# An antibody Fv against a Morganellaceae HAD-IA family hydrolase

The binder covers a mixed surface, mostly toward the C-terminal end of this Morganellaceae HAD-IA family hydrolase sequence. Hydrophobic strand residues lie beside exposed loops and a helix carrying both acidic and basic side chains. All structures and binding outcomes here come from computation, not experiment.

Target sequence: MKKNEYYVKLLGELSEKDILPGVKDFIIRANKLNIPCAVASASRNAPFILKKLNIDNYFNAIVDPALLSKGKPDPEIFLKAASSVDVLPQDAIGFEDAESGITALNRAGIFSVGVTADHSLLTGADLIISSFEEITPESVLKIKQ

Starting Fv: VH: EVQLVQSGPELKKPGASVKVSCKASGYNIEFIPMNWVRQAPGQGLEWMGWINAFLNKTTYADDFKGRFVFSLDTSVSTAYLQISSLKAEDTAVYYCERNIHRNNWGQGTLVTVSS VL: DIQVTQSPSSLSASVGDRVTITCITSTDISISLNWYQQKPGKVPKLLISGADYLQPGVPSRFSGSGSGTDFTLTISSLQPEDVATYYCLQYKTLPFTFGQGTKVEIK

Binder residues are marked heavy or light and numbered sequentially along each chain; other residues are the target's. Each mutant is made from and compared with the working design, the best so far.

## 1. Heavy K57I/light T93S

Heavy K57 rests against target H119, and light T93 hydrogen-bonds to the backbone of S120. For this binder, the pair is predicted to be binding-neutral, and the working design stands.

Heavy I57 still meets H119, while light S93 only grazes S120. Neither the lysine's charge nor that hydrogen bond seems essential here.

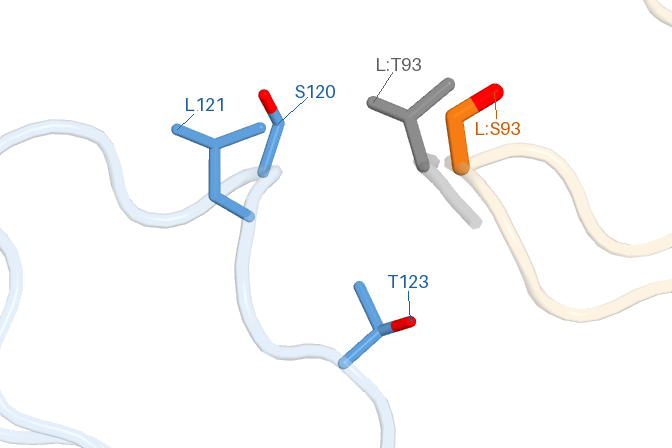
Light T93S beside target S120, L121 and T123, with the old side chain gray, the new one orange and target residues blue. Only one of the repeated predictions is pictured each time, with dashes for its possible hydrogen bonds; the text follows the consensus of the predictions, so the two can differ.

## 2. Heavy F31R/H101E

Heavy F31 lies against target L127, K142 and I143. Heavy H101 hydrogen-bonds to N106, D126 and the G124 backbone. Following these mutations, the modelled complex is far less stable, and both are dropped.

The Fv has no reliable placement, so new contacts cannot be read. Glutamate could repel D126, and arginine may sit poorly among hydrophobic residues and a lysine.

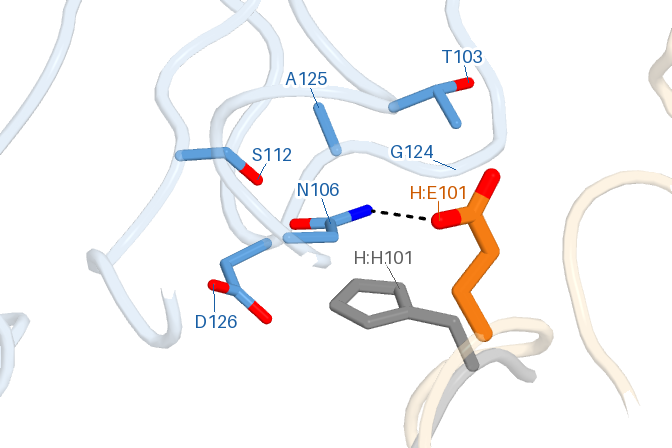
Heavy H101E with target residues including N106, G124 and D126.

## 3. Light S49G/Y53L

Light S49, a framework residue, brushes target R107. Light Y53 lies against that arginine and hydrogen-bonds to its backbone. Once this variant is adopted, the binder is predicted to bind much more loosely, so it is set aside.

The binding geometry becomes uncertain. Leucine lacks tyrosine's flat ring and hydroxyl, and glycine may loosen the start of CDR-L2; either could be responsible.

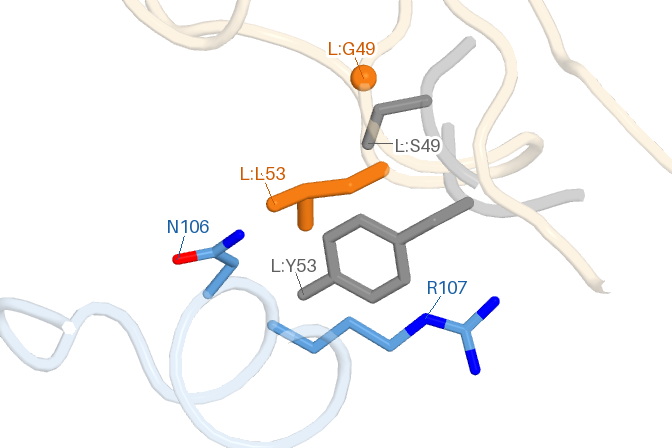
Light Y53L and S49G near target N106 and R107.

## 4. Heavy F54V/L55Y

In CDR-H2, heavy F54 contacts target L127, I129, E134 and I135, while heavy L55 meets H119 and I128. In this variant, the binder's computed hold is far weaker, and neither mutation is kept.

No dependable arrangement emerges. Valine probably underfills the hydrophobic patch, and tyrosine may crowd the space next door.

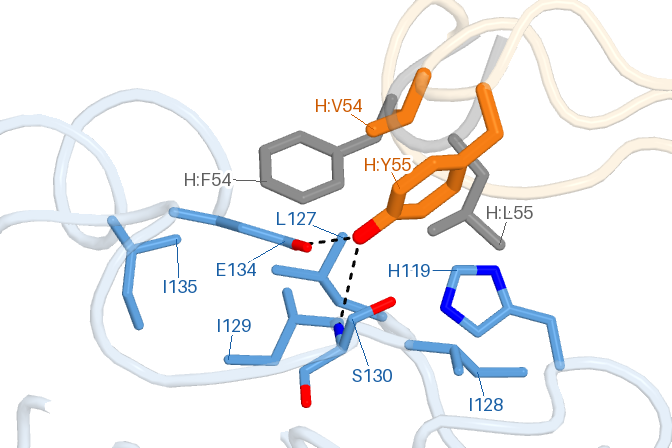
Heavy L55Y and F54V near target H119, L127, I128, I129, E134 and I135.

## 5. Heavy K57L/R102Y

Heavy K57 touches target H119, and heavy R102 in CDR-H3 forms a salt bridge with D126. With both mutations applied, predicted binding is maintained, leaving the working design as it is.

Heavy Y102 lies against D126 and hydrogen-bonds to it, while heavy L57 hardly reaches H119. Heavy F54 loses I135, and heavy H101 loses its G124 bond and its packing with D126. Tyrosine seems able to replace the salt bridge, though the two mutations could offset each other.

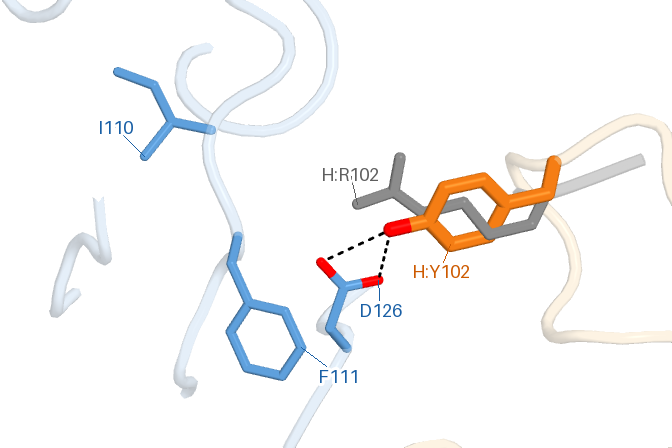
Heavy R102Y beside target I110, F111 and D126.

## 6. Heavy R102Y/light S32Q

The change at heavy R102, the partner of target D126, now accompanies one at light S32, which hydrogen-bonds to E99. For this binder, the combination is predicted to help binding, and it becomes the working design.

Heavy Y102 engages D126 as in mutant 5, with the same losses elsewhere. Light Q32 trades the hydrogen bond for packing against E99. Its longer side chain may fill the gap better, but mutant 5 also changed heavy K57, so the glutamine's contribution is not isolated.

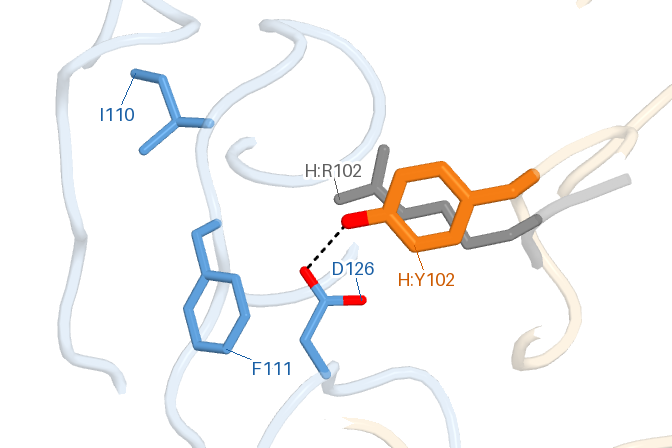
Heavy R102Y with target I110, F111 and D126.

## 7. Heavy F31S/N103D

Heavy F31 covers target L127, K142 and I143; heavy N103 has no lasting target contact. Following this pair, the modelled complex is about equally stable, and the working design stays.

Heavy S31 keeps only I143, and heavy D103 remains out of contact. However, heavy N28 now bonds to the I143 backbone, heavy F54 reaches I143, and light T93 gains a bond to S120. These gains may compensate for the missing ring.

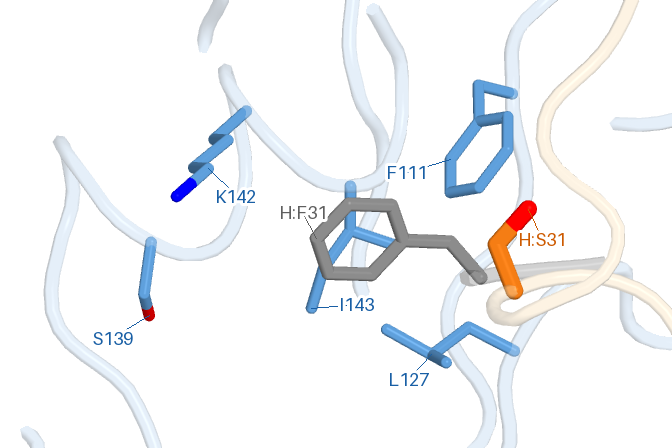
Heavy F31S among target F111, L127, S139, K142 and I143.

## 8. Heavy I32V/I100G

Heavy I32 in CDR-H1 leans on target F111, and heavy I100 in CDR-H3 skims T123 and G124. Once this variant is adopted, the binder is expected to bind more tightly, and both mutations are carried forward.

Heavy V32 touches D126 as well as F111, while heavy G100 just brushes G124. Heavy N99 shifts its hydrogen bond from the A125 backbone to that of T123, light T93 adds a bond to S120, and heavy H101 loses its bond to D126. Less bulk may let the loops settle against the target, though neither mutation is tested alone.

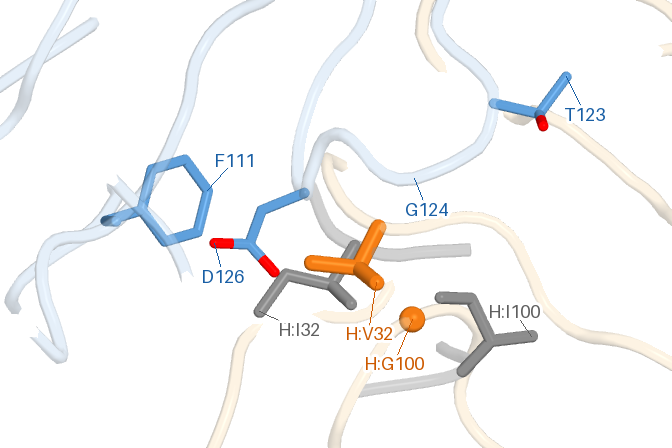
Heavy I32V and I100G near target F111, T123, G124 and D126.

## 9. Heavy N52I/N99Q

Heavy N52 lightly touches target I128, and heavy N99 bonds to the T123 backbone. In this variant, the predicted hold is much weaker, so both are discarded.

Heavy Q99 keeps the bond, but heavy I52 has no stable contact. Heavy F31 loses L127, heavy V32 loses D126 and heavy F54 loses I129. These scattered losses suggest displaced loops, perhaps because asparagine shapes CDR-H2 or the longer glutamine pushes the chain away.

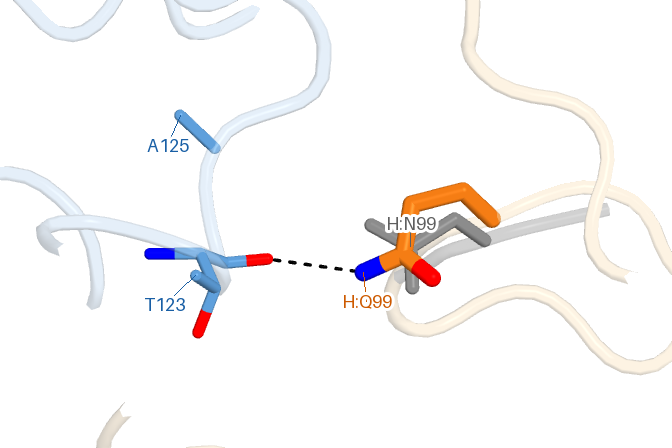
Heavy N99Q beside target T123 and A125.

## 10. Heavy F54H/light Q32S

Heavy F54 sits against target L127 and I129, and light Q32 against E99. With these mutations applied, modelled binding is sharply reduced, and the working design is retained.

Heavy H54 meets the same residues, light S32 regains its E99 hydrogen bond, and light T93 loses a bond to S120. The contacts hardly explain so large a drop. A polar imidazole may suit the aliphatic patch poorly, and undoing the glutamine may add to the cost.

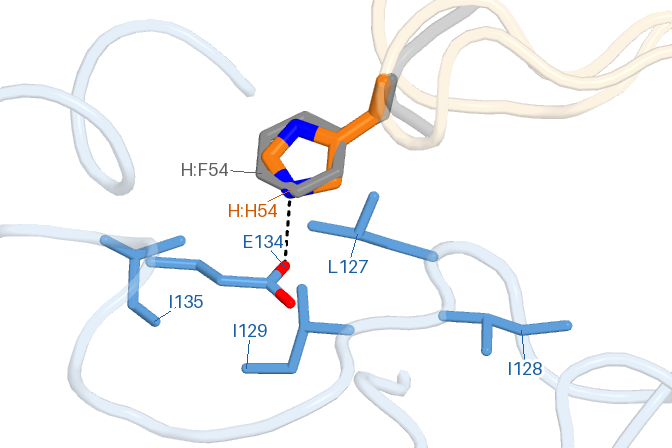
Heavy F54H against target L127, I128, I129, E134 and I135.

## 11. Heavy K57Q/light T93Y

By now heavy K57 hydrogen-bonds to target H119, and light T93 to both the backbone and side chain of S120. For this binder, the pair is predicted to hinder binding and is not kept.

Heavy Q57 preserves its bond, but light Y93 finds no steady partner. Light L94 loses its backbone bond to S120, and packing between light K92 and E99, and heavy W50 and I128, disappears, although heavy H101 regains its D126 bond. Since serine was tolerated at light 93, tyrosine's bulk may be unseating CDR-L3.

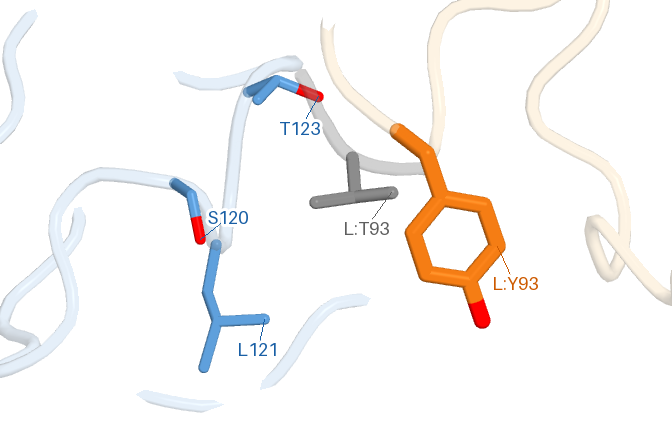
Light T93Y near target S120, L121 and T123.

## 12. Heavy N52V/F54V

Heavy N52 grazes target I128, while heavy F54 covers L127 and I129. Following these mutations, the computed complex is far less stable, and neither goes forward.

Heavy V52 makes no persistent contact and heavy V54 scarcely reaches L127. Heavy L55 also loses I128, and heavy K57 its H119 bond. CDR-H2 appears to lose its grip, suggesting that hydrophobicity without the right size and shape is insufficient.

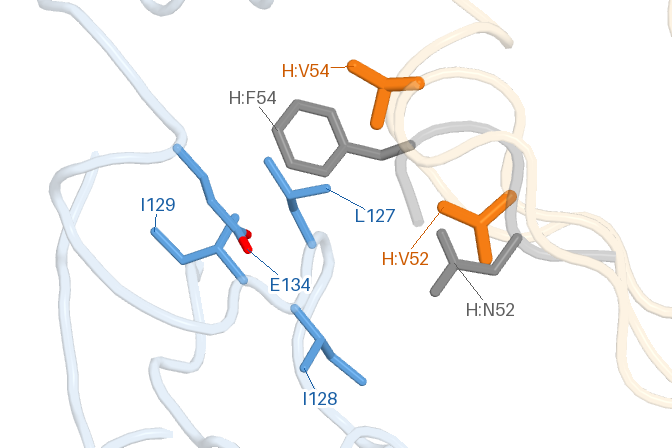
Heavy F54V and N52V near target L127, I128, I129 and E134.

## 13. Heavy F54K/light S49K

Heavy F54 contacts target L127 and I129, and light S49 lies at the edge of R107. Once this variant is adopted, the binder is predicted to bind far more loosely, so the working design remains.

The model cannot place the Fv with confidence. One lysine would bring charge onto a hydrophobic patch and the other would approach an arginine; both are plausible liabilities.

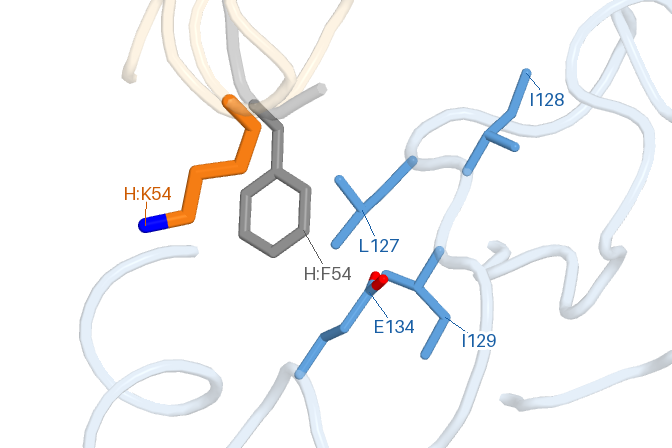
Heavy F54K, laid onto the earlier design's pose, with target L127, I128, I129 and E134.

## 14. Heavy F31S/light S49E

Heavy F31 rests against target L127, K142 and I143, while light S49 makes only glancing contact with R107. In this variant, the modelled hold is stronger, and it becomes the working design.

Light E49 forms a salt bridge with R107, and heavy S31 touches F111 and I143. Heavy N28 bonds to the I143 backbone, and heavy F54 adds I135 and I143. Heavy V32 loses F111, and light Y53 its R107 backbone bond. The salt bridge is an attractive explanation, since mutant 7 carried heavy F31S without benefit, but its partner mutation and background differed.

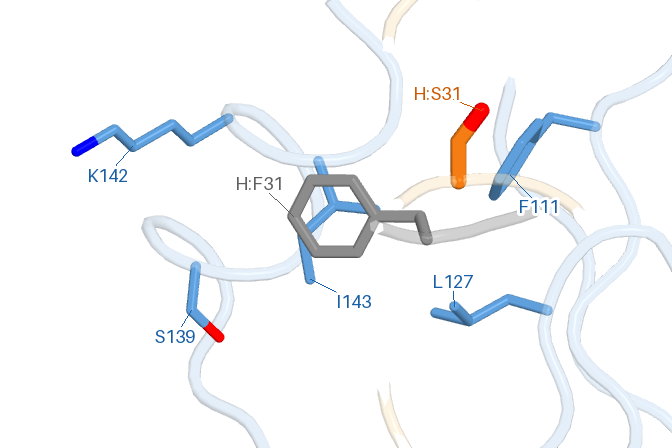
Heavy F31S with target F111, L127, S139, K142 and I143.

## 15. Heavy L55T/Y102F

Heavy L55 lies against target H119 and I128, and heavy Y102 hydrogen-bonds to D126. With this pair applied, predicted binding is greatly reduced, and both are left behind.

Heavy T55 only skims its neighbours. Heavy F102 still touches D126 but cannot hydrogen-bond, and the F111 contact passes from heavy S31 to heavy V32. Lost hydrophobic cover and an aspartate deprived of a donor could both contribute.

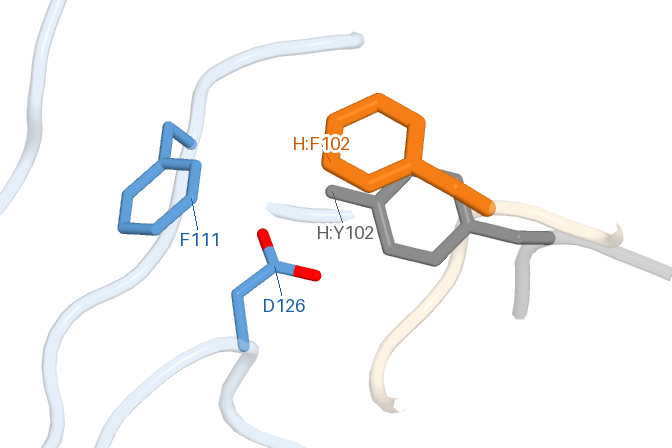
Heavy Y102F beside target F111 and D126.

## 16. Heavy N28M/V32K

Heavy N28 bonds to the backbone of target I143, and heavy V32 touches D126. For this binder, the pair is predicted to hinder binding severely, and the working design holds.

Heavy M28 exchanges the bond for packing with K142, I143 and Q145. Heavy K32 meets D126 without forming a salt bridge. Heavy S31 loses F111, and heavy H101 loses the D126 bond it has in the working design. The lysine may crowd this site while burying an unpaired charge.

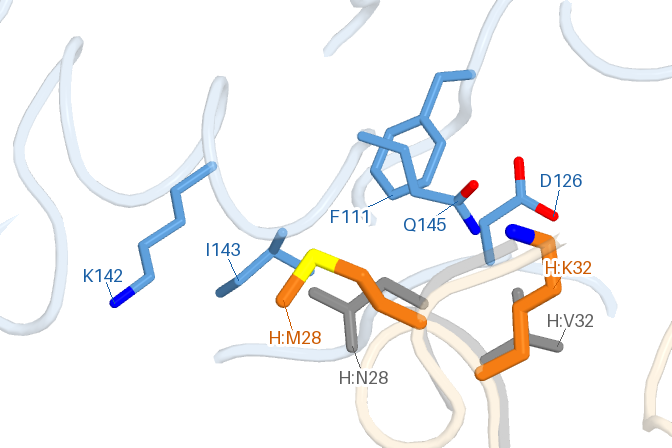
Heavy N28M and V32K near target F111, D126, K142, I143 and Q145.

## The best design and what the target wants

Mutant 14 is the best overall, carrying heavy F31S/I32V/I100G/R102Y and light S32Q/S49E. Its interface is confidently modelled, and its predicted binding is far better than the starting Fv's.

Final Fv: VH: EVQLVQSGPELKKPGASVKVSCKASGYNIESVPMNWVRQAPGQGLEWMGWINAFLNKTTYADDFKGRFVFSLDTSVSTAYLQISSLKAEDTAVYYCERNGHYNNWGQGTLVTVSS VL: DIQVTQSPSSLSASVGDRVTITCITSTDISIQLNWYQQKPGKVPKLLIEGADYLQPGVPSRFSGSGSGTDFTLTISSLQPEDVATYYCLQYKTLPFTFGQGTKVEIK

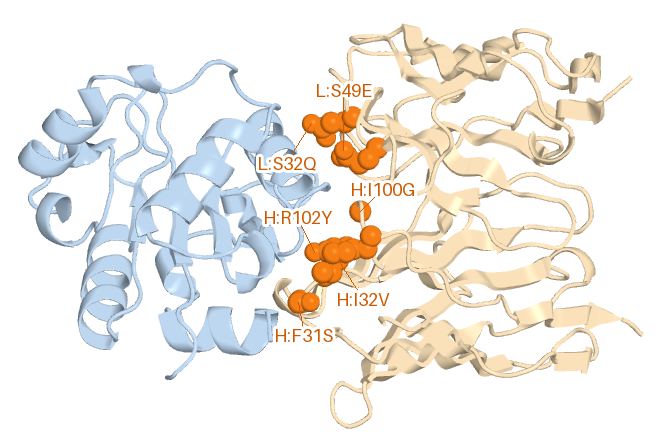
The final complex, with the target pale blue, the binder pale orange and side chains that differ from the start as orange spheres.

Because mutations came in pairs, individual preferences remain inferences. The predictions favor hydrophobic cover over target L127, I128 and I129, supplied by heavy W50, F54 and L55. Every mutant replacing heavy F54, whether with a smaller, more polar or charged residue, is predicted to bind far worse.

Around target D126 they favor hydrogen-bond donors, heavy H101 and tyrosine or arginine at heavy 102, with compact neighbours at heavy 32 and 100. Target R107 suits the acidic light E49 and D52 and the ring of light Y53, while E99 suits light K92 and Q32. Along the S120–G124 loop, the favored design uses backbone hydrogen bonds from light Y91, L94 and heavy N99, with a small hydroxyl side chain at light 93.

Heavy 57 looks permissive, and heavy 31 needs no ring. The predictions argue against like charges near target D126 or R107, bulk at light 93 or heavy 32, and branched hydrophobic replacements for heavy N52.